Substitutions in a nanobody against a MoaD/ThiS family protein

Target, a MoaD/ThiS family protein from Gammaproteobacteria (possibly one domain of a longer chain): MALVIFSSELQKFTGEERVEVSASTYRQLVDGILKRYPDMPPEEITEKAVSIDGMIIQDPLLDPVDENSEVHFLDRISGG
Starting binder, a 112-residue nanobody: EVQLVESGGGLVQAGGSLRLSCVASGITIADHIMAWYRQPPGNERDWVATILEDGTNYADSVKGRFTVSRDNAKNTLYLQMNSLEPEDTATYYCWDFESGIWGQGTLVTVSS

A model of the two together, with the target as the first chain:
């Protein structure tokens, strides 16, 4: 399962810093997150920067995610 | 090429019902993450409901009153809105997560 690490802003919806999600693509990863946290608007995810295995991905839509991947959601503006 | 077109908006009395449609072209939406948003006059766009491959999520303000669904044969997303309140007055937009495309919106006005 991929390890997902949530930004501080996303933790307001998740209540936890990290979770494991079964997915083979970013879309499936997002589907799993939204199923787990049903009060989360999908825009909260799309507004975040995303890092997959240490690489910032600008358009991750169908990027592969595997069972050892580490996916970080990062708040985009942190000091203006 | 990819296009989402909303329809079904209009003027309705409080307590009434409407069904909105969002017809997709240029993509097949059967397994997409899609959502309905709404923009009340003079306010920011707010999330309303999400449809997943297998599941649906709703904002607290619409739970129990609105139902999102999808008809794969017609490549169409629906929002059934029941027990409408004046606070539901907004332009309603459908959104496809995968393409990032928004529709042009359909206006719903709920009068008291």
């Amino acid at each position: 399962m991929a390890l997902v690490i949530f930004s501080s802003e996303l933790q307001k919806f998740t209540g936890e810093e990290r979770v494991e999600v079964s997915a083979s693509t970013y879309r499936q990863l997002v589907d799993g997150i939204l199923k787990r946290y049903p009060d989360m608007p999908p825009e909260e995810i799309t507004e975040k920067a995303v890092s997959i295995d240490g690489m910032i991905i600008q358009d991750p839509l169908l990027d592969p995610v595997d069972e050892n991947s580490e996916v970080h959601f990062l708040d985009r503006i942190s000091g203006g | 090429e990819v296009q989402l077109v909303e329809s079904g908006g209009g003027l309705v009395q409080a307590g009434g019902s409407l069904r909105l449609s969002c017809v997709a072209s240029g993509i097949t939406i059967a397994d997409h993450i899609m959502a309905w948003y709404r923009q009340p006059p003079g306010n920011e766009r707010d999330w309303v409901a999400t449809i997943l491959e297998d599941g649906t999520n709703y904002a607290d303000s619409v739970k129990g009153r609105f139902t999102v669904s999808r008809d794969n044969a017609k490549n169409t997303l629906y929002l059934q809105m029941n027990s409408l309140e004046p606070e539901d007055t907004a332009t309603y937009y459908c959104w496809d997560f995968e393409s990032g495309i928004w529709g042009q919106g359909t206006l719903v006005t709920v009068s008291s």

MoaD and ThiS proteins are small sulfur carriers with a ubiquitin-like fold. The site lay mainly on helical residues of the target, from Tyr26 to Lys35 and from Pro42 to Thr46, with Leu61 alongside and the loop from Pro38 to Pro41 at one edge. It mixed greasy surface with charge: Arg27, Asp31, Lys35, Asp39 and Glu43. Both the complexes and the binding effects described here were computed from models, not measured. Residues are numbered sequentially along each chain. Each round was compared with the incumbent, the best design up to that point.

The first round made one substitution in the starting design, phenylalanine 97 to asparagine. Phe97, in CDR3, packed against the target's Tyr26, Val30, Thr46 and Leu61. The asparagine variant is predicted to show weaker binding than the incumbent, which was kept. Asn97 only grazed Thr46 and Leu61, and the binder's Trp95 lost its packing on Thr46. A small polar side chain probably could not replace the hydrophobic contact of the phenylalanine.

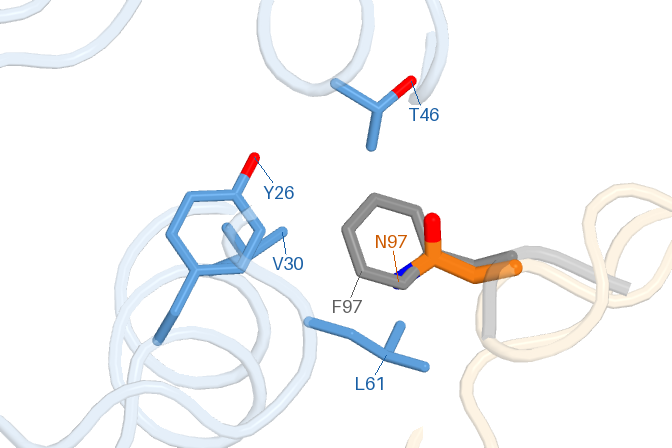
Close-up of phenylalanine 97 to asparagine, with the old side chain in gray, the new one in orange and the target's Tyr26, Val30, Thr46 and Leu61 in blue. Each close-up shows one of several predicted models, with close polar atoms joined by dashes; a bond that most other predictions lack is treated as absent in the text.

The next round changed three CDR2 residues: threonine 50 to valine, aspartate 54 to asparagine and asparagine 57 to isoleucine. Thr50 lay lightly against the target's Leu34 and Pro42, and Asp54 against Lys35. Asn57 did more, its side chain hydrogen-bonding to the backbone of Leu34 while packing on Pro38. The triple variant is predicted to bind far less strongly, and the incumbent stayed. No reliable placement emerged, so the new contacts are unknown. Isoleucine cannot make the side-chain hydrogen bond of Asn57, which may have contributed.

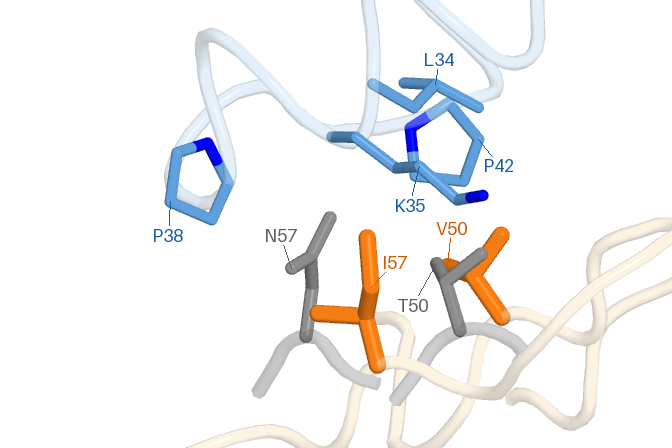
Close-up of asparagine 57 to isoleucine and threonine 50 to valine, with the target's Leu34, Lys35, Pro38 and Pro42.

Glycine 100 to valine, in CDR3, was then tried alone. Gly100 had no lasting contact with the target. I'd call this substitution a predicted winner for binding the target, and Val100 was carried forward. The valine made no steady contact either; the changes came elsewhere. The binder's Arg45 formed a salt bridge with the target's Glu43, Thr50 packed on Pro42 and Trp95 on Glu43, while Tyr37 lost a hydrogen bond to Glu43 and Glu53 lost its backbone hydrogen bond to Asp31. Any benefit therefore looks indirect, and the contacts do not settle its cause.

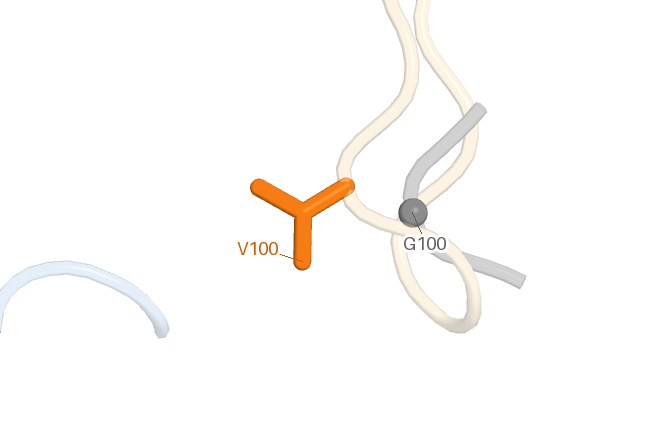
Close-up of glycine 100 to valine, where no target residue is close enough to be drawn.

Three substitutions followed: aspartate 31 to glutamate in CDR1, and phenylalanine 97 to isoleucine and glutamate 98 to arginine in CDR3. Asp31 only brushed the target's Arg27. Phe97 packed on Tyr26, Val30, Ile45 and Thr46, while Glu98 held a salt bridge with Arg27 and packed on Leu61. With these changes, predicted binding came out weaker than for the incumbent, which was retained. Glu31 gained a backbone hydrogen bond to Arg27, Ile97 lost Tyr26 and Ile45 but reached Leu61, and Arg98 kept only Leu61. Placing a positive charge near Arg27 was a likely drawback, though the three effects cannot be separated.

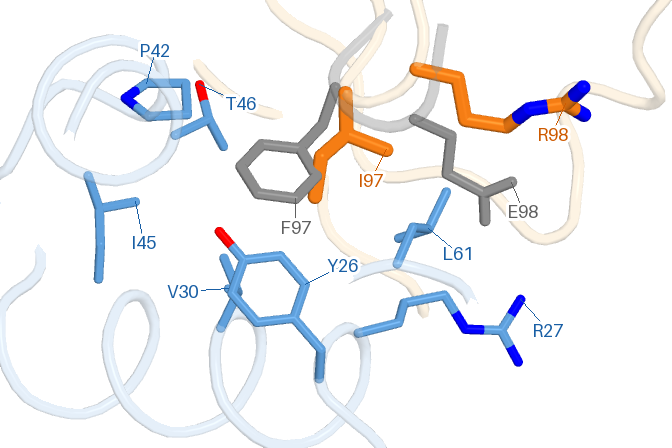
Close-up of phenylalanine 97 to isoleucine and glutamate 98 to arginine, with the target's Tyr26, Arg27, Val30, Pro42, Ile45, Thr46 and Leu61.

A further round combined threonine 50 to serine, leucine 52 to valine and glutamate 98 to leucine. Thr50 packed on the target's Pro42, Leu52 on Leu34 and Lys35, and Glu98 paired with Arg27 beside Leu61. As far as binding the target goes, the combination is predicted to be strongly detrimental, and it was dropped. The modelled complex was too uncertain to read contacts from. Uncharged leucine could not keep the salt bridge with Arg27, one plausible part of the loss.

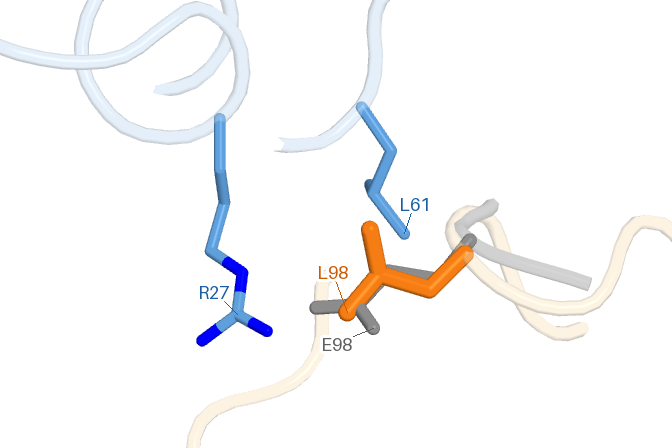
Close-up of glutamate 98 to leucine, laid onto the earlier design's pose, with the target's Arg27 and Leu61.

Leucine 52 to lysine, asparagine 57 to tyrosine and phenylalanine 97 to asparagine were tested together. The old residues were Leu52 on the target's Leu34 and Lys35, Asn57 bonded to the Leu34 backbone and packed on Pro38, and Phe97 among Tyr26, Val30, Ile45 and Thr46. This variant is predicted to show much weaker binding than the incumbent, which remained in place. The model gave no trustworthy arrangement. Lysine 52 would have brought a positive charge towards the target's Lys35, a possible problem among several.

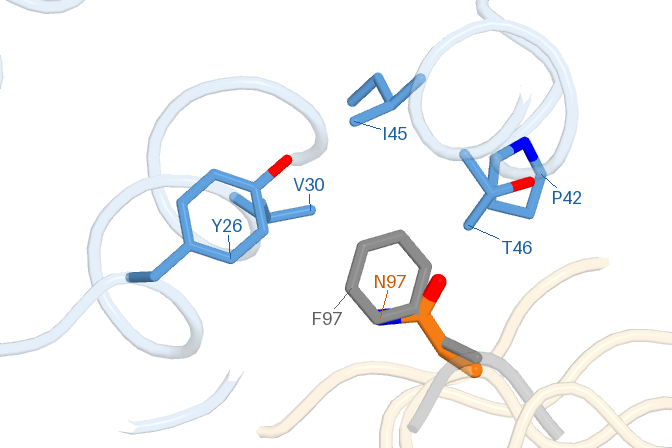
Close-up of phenylalanine 97 to asparagine, laid onto the earlier design's pose, with the target's Tyr26, Val30, Pro42, Ile45 and Thr46.

Histidine 32 to asparagine, aspartate 54 to tyrosine and tryptophan 95 to asparagine came next. His32 barely met the target's Arg27, Asp54 hydrogen-bonded to Lys35 through its own backbone, and Trp95 packed on Pro42, Glu43 and Thr46. The variant is predicted to bind far less strongly, so none of the three was kept. Its contacts could not be assigned with confidence. Asparagine lacks the large aromatic surface of Trp95, which may explain part of the drop.

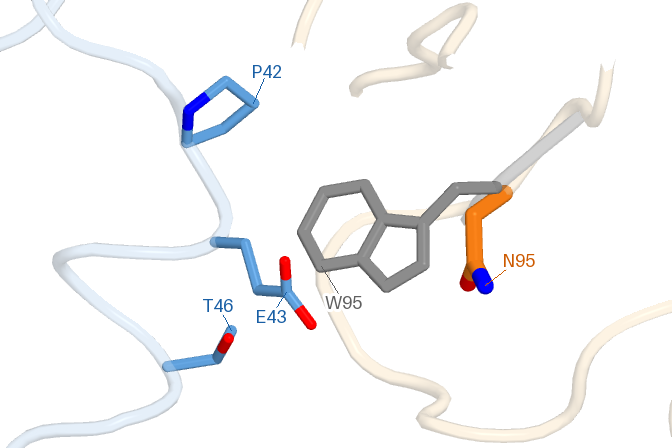
Close-up of tryptophan 95 to asparagine, laid onto the earlier design's pose, with the target's Pro42, Glu43 and Thr46.

The following round joined aspartate 31 to glycine, histidine 32 to lysine and glutamate 53 to tyrosine. All three old residues sat at the margin: Asp31 and His32 near the target's Arg27, Glu53 near Asp31. I'd call the set a predicted winner for binding the target, and all three substitutions were carried forward. Gly31 and Lys32 made no steady contact, and Tyr53 touched Asp31 as lightly as the glutamate had. The contacts do not explain the gain, and no single change can be credited.

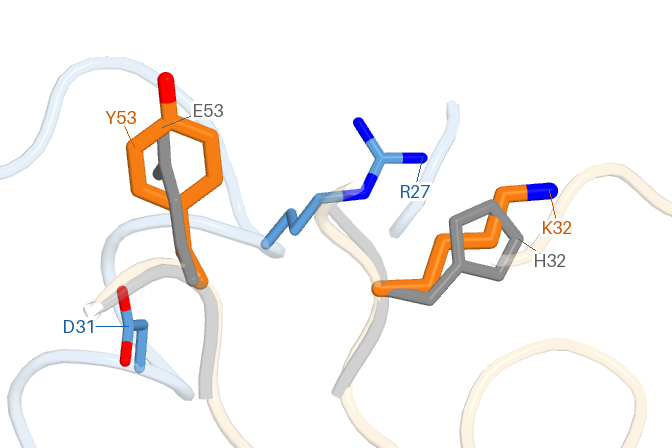
Close-up of glutamate 53 to tyrosine and histidine 32 to lysine, with the target's Arg27 and Asp31.

Isoleucine 33 to valine, threonine 50 to arginine and leucine 52 to threonine were then combined. Ile33 packed on the target's Val30, Asp31 and Leu34, Thr50 on Pro42, and Leu52 on Leu34 and Lys35. With this trio, predicted binding came out far weaker than for the incumbent, which stood. No dependable pose was obtained. Threonine is smaller and more polar than leucine, so weaker packing at position 52 is one possible factor.

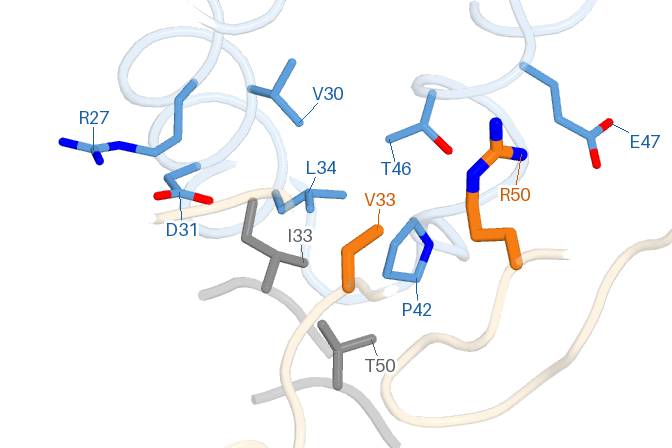
Close-up of isoleucine 33 to valine and threonine 50 to arginine, with the target's Arg27, Val30, Asp31, Leu34, Pro42, Thr46 and Glu47.

Another round took tyrosine 53 to lysine, aspartate 54 to asparagine and tryptophan 95 to phenylalanine. Tyr53 skimmed the target's Asp31, Asp54 made its backbone hydrogen bond to Lys35, and Trp95 covered Pro42, Glu43 and Thr46. As far as binding the target goes, the set is predicted to be strongly detrimental, and it was not adopted. The placement was again unclear. Phenylalanine is aromatic but smaller than tryptophan, so lost contact area at position 95 is a tentative explanation.

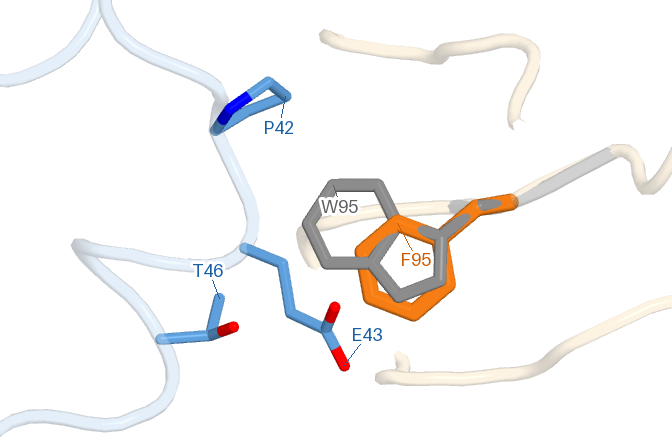
Close-up of tryptophan 95 to phenylalanine, laid onto the earlier design's pose, with the target's Pro42, Glu43 and Thr46.

Three CDR3 substitutions were made at once: tryptophan 95 to tyrosine, phenylalanine 97 to tyrosine and valine 100 to isoleucine. Trp95 packed on the target's Pro42, Glu43 and Thr46, Phe97 on Tyr26, Val30, Ile45 and Thr46, and Val100 now on Thr46. The variant is predicted to show much weaker binding than the incumbent, which was kept. The model did not fix the new side chains reliably. Tyrosine 97 would have added a polar hydroxyl to a largely hydrophobic contact, which may have counted against it.

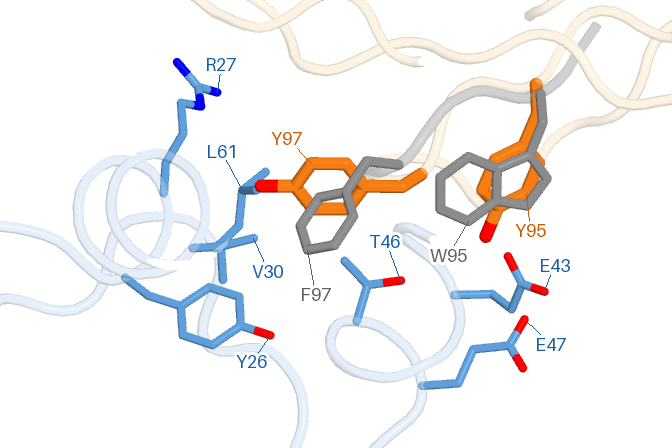
Close-up of phenylalanine 97 to tyrosine and tryptophan 95 to tyrosine, with the target's Tyr26, Arg27, Val30, Glu43, Thr46, Glu47 and Leu61.

Tyrosine 53 to isoleucine, glutamate 98 to aspartate and serine 99 to threonine formed the next set. Tyr53 hardly met the target's Asp31, Glu98 held Arg27 and packed on Leu61, and Ser99 had no steady contact. The variant is predicted to bind more strongly, and all three substitutions were carried forward. Ile53 packed on Arg27, Gln28 and Asp31 and made a backbone hydrogen bond to Asp31. Asp98 preserved the salt bridge and the Leu61 contact, Thr99 stayed clear of the target, and the binder's Lys32 and Ile33 now packed on Arg27. The added packing around Ile53 is a plausible reason, but the round did not isolate it.

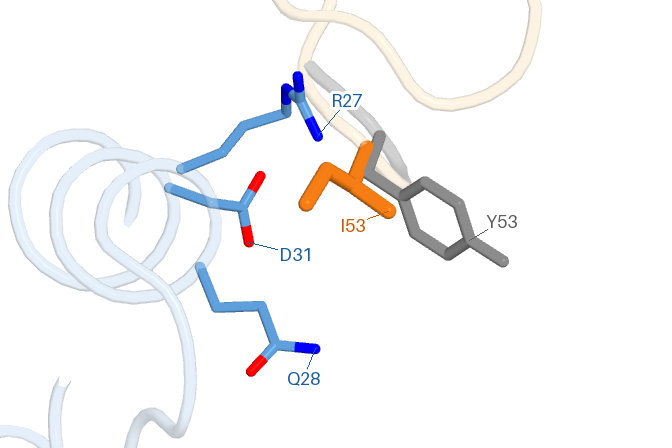
Close-up of tyrosine 53 to isoleucine, with the target's Arg27, Gln28 and Asp31.

Alanine 35 to methionine, asparagine 57 to valine and phenylalanine 97 to tryptophan were tried next. Ala35 lightly touched the target's Pro42, Asn57 bonded to the Leu34 backbone and packed on Pro38, and Phe97 filled its usual place by Tyr26, Val30, Ile45 and Thr46. I'd call the combination a clear predicted loser for binding the target, and the incumbent was unchanged. The new contacts could not be resolved. Valine cannot supply the side-chain hydrogen bond of Asn57, a possible contributor.

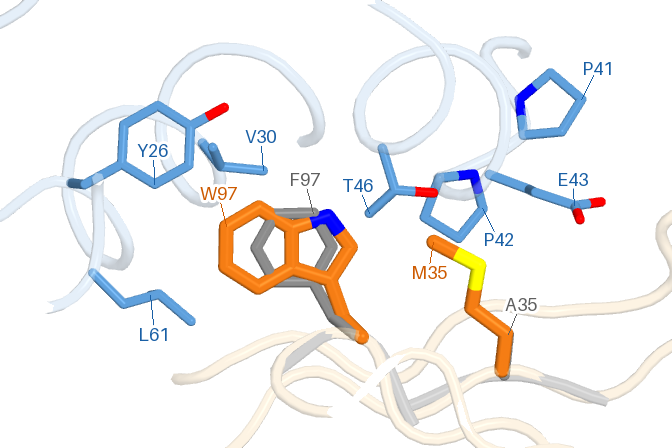
Close-up of phenylalanine 97 to tryptophan and alanine 35 to methionine, laid onto the earlier design's pose, with the target's Tyr26, Val30, Pro41, Pro42, Glu43, Thr46 and Leu61.

Phenylalanine 97 to isoleucine was then tested alone, replacing the side chain packed on the target's Tyr26, Val30, Ile45 and Thr46. With this substitution, predicted binding came out far weaker than for the incumbent, which was retained. Ile97 held only Val30 and Thr46. The binder's Lys32 and Ile33 also came off Arg27, and Ile53 came off Gln28, although Tyr37 gained packing on Pro42. Isoleucine is hydrophobic but smaller and not aromatic, so it probably covered too little of this surface.

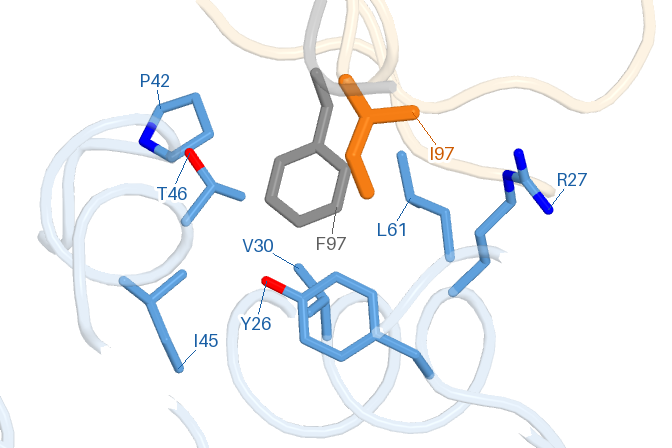
Close-up of phenylalanine 97 to isoleucine, with the target's Tyr26, Arg27, Val30, Pro42, Ile45, Thr46 and Leu61.

Lysine 32 to threonine, phenylalanine 97 to valine and aspartate 98 to leucine were combined. Lys32 packed on the target's Arg27 despite their like charges, Phe97 spanned Tyr26, Val30, Ile45 and Thr46, and Asp98 paired with Arg27 and packed on Leu61. As far as binding the target goes, the trio is predicted to be strongly detrimental, and it was set aside. Thr32 made no steady contact, Val97 met only Pro42, and Leu98 packed on Tyr26, Arg27, Val30 and Leu61. Tyr37 gained a hydrogen bond to Glu43, while Ile33 lost Arg27 and Leu34 and Thr50 lost Pro42. Leucine's extra packing apparently did not make up for the missing charge pair and the other losses.

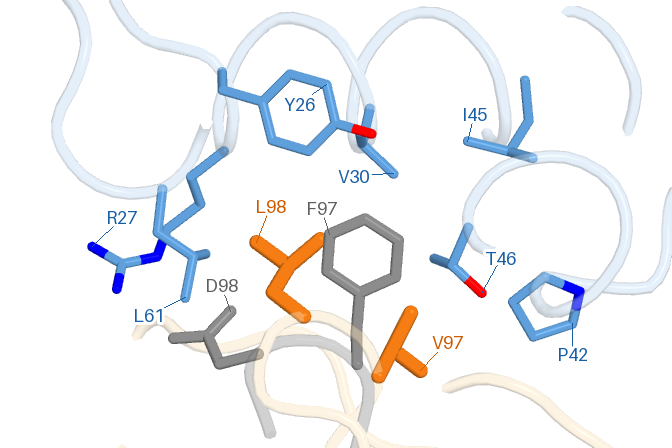
Close-up of phenylalanine 97 to valine and aspartate 98 to leucine, with the target's Tyr26, Arg27, Val30, Pro42, Ile45, Thr46 and Leu61.

Lysine 32 to histidine, isoleucine 53 to glutamate and aspartate 98 to glutamate were also tested together. Lys32 lay on the target's Arg27, Ile53 packed on Arg27, Gln28 and Asp31 with a backbone hydrogen bond to Asp31, and Asp98 held Arg27 and Leu61. The variant is predicted to show much weaker binding than the incumbent, which stood. His32 and Glu53 made only slight contact, Ile33 lost Arg27, and the binder's Asp54 came close to the like-charged Asp31. Glu98 kept both contacts of Asp98. Exchanging hydrophobic Ile53 for an acid near Asp31 is the likeliest problem, though not an isolated one.

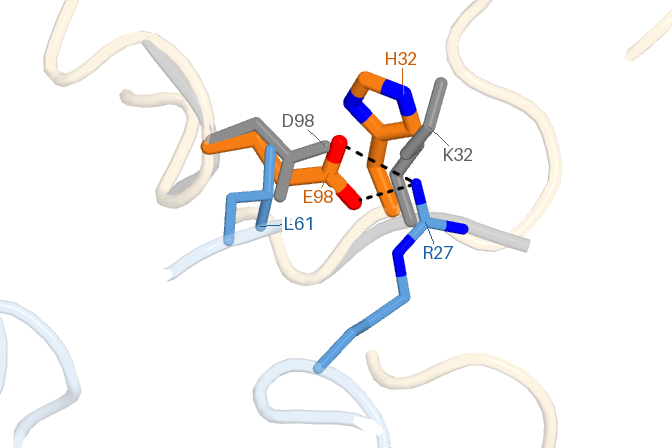
Close-up of aspartate 98 to glutamate and lysine 32 to histidine, with the target's Arg27 and Leu61.

The best design overall was therefore the incumbent carrying Gly31, Lys32, Ile53, Asp98, Thr99 and Val100, predicted to bind far more strongly than the starting nanobody.
Final binder: EVQLVESGGGLVQAGGSLRLSCVASGITIAGKIMAWYRQPPGNERDWVATILIDGTNYADSVKGRFTVSRDNAKNTLYLQMNSLEPEDTATYYCWDFDTVIWGQGTLVTVSS

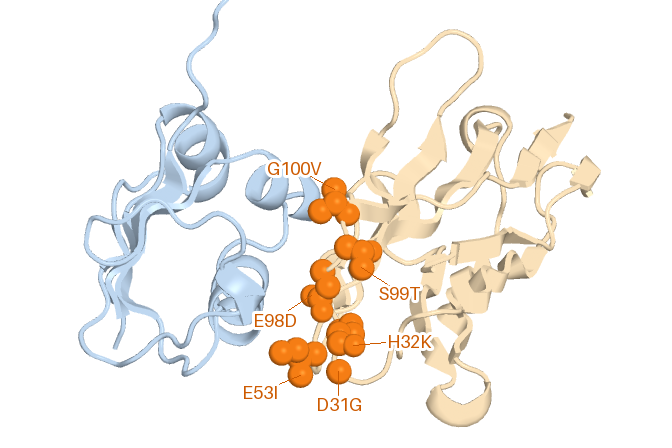
The whole final complex, with the target in pale blue, the binder in pale orange and the side chains that differ from the start as orange spheres.

The predictions favored a binder that set a large aromatic side chain against the target's Tyr26, Val30, Ile45 and Thr46. Phenylalanine at 97 was the best supported choice: asparagine and isoleucine each lowered predicted binding when tested alone, while valine, tyrosine and tryptophan failed only in company. Beside it, position 98 appeared to want an acid for the target's Arg27. Arginine and leucine there fared worse, always with other changes, and the choice between aspartate and glutamate remained open. Valine at 100 was favored over glycine on its own evidence.

Other lessons are less certain because substitutions came together. Trp95 against Pro42, Glu43 and Thr46, Leu52 against Leu34 and Lys35, and Asn57 bonded to the Leu34 backbone were each worth keeping, since every set that replaced them did worse. Position 53 seemed to suit isoleucine near Arg27, Gln28 and Asp31, while an acid there looked unwise. The merits of Gly31, Lys32 and Thr99 were not resolved. For this target, the predictions advise against shrinking or adding polarity at 97 and, less firmly, against removing the negative charge at 98.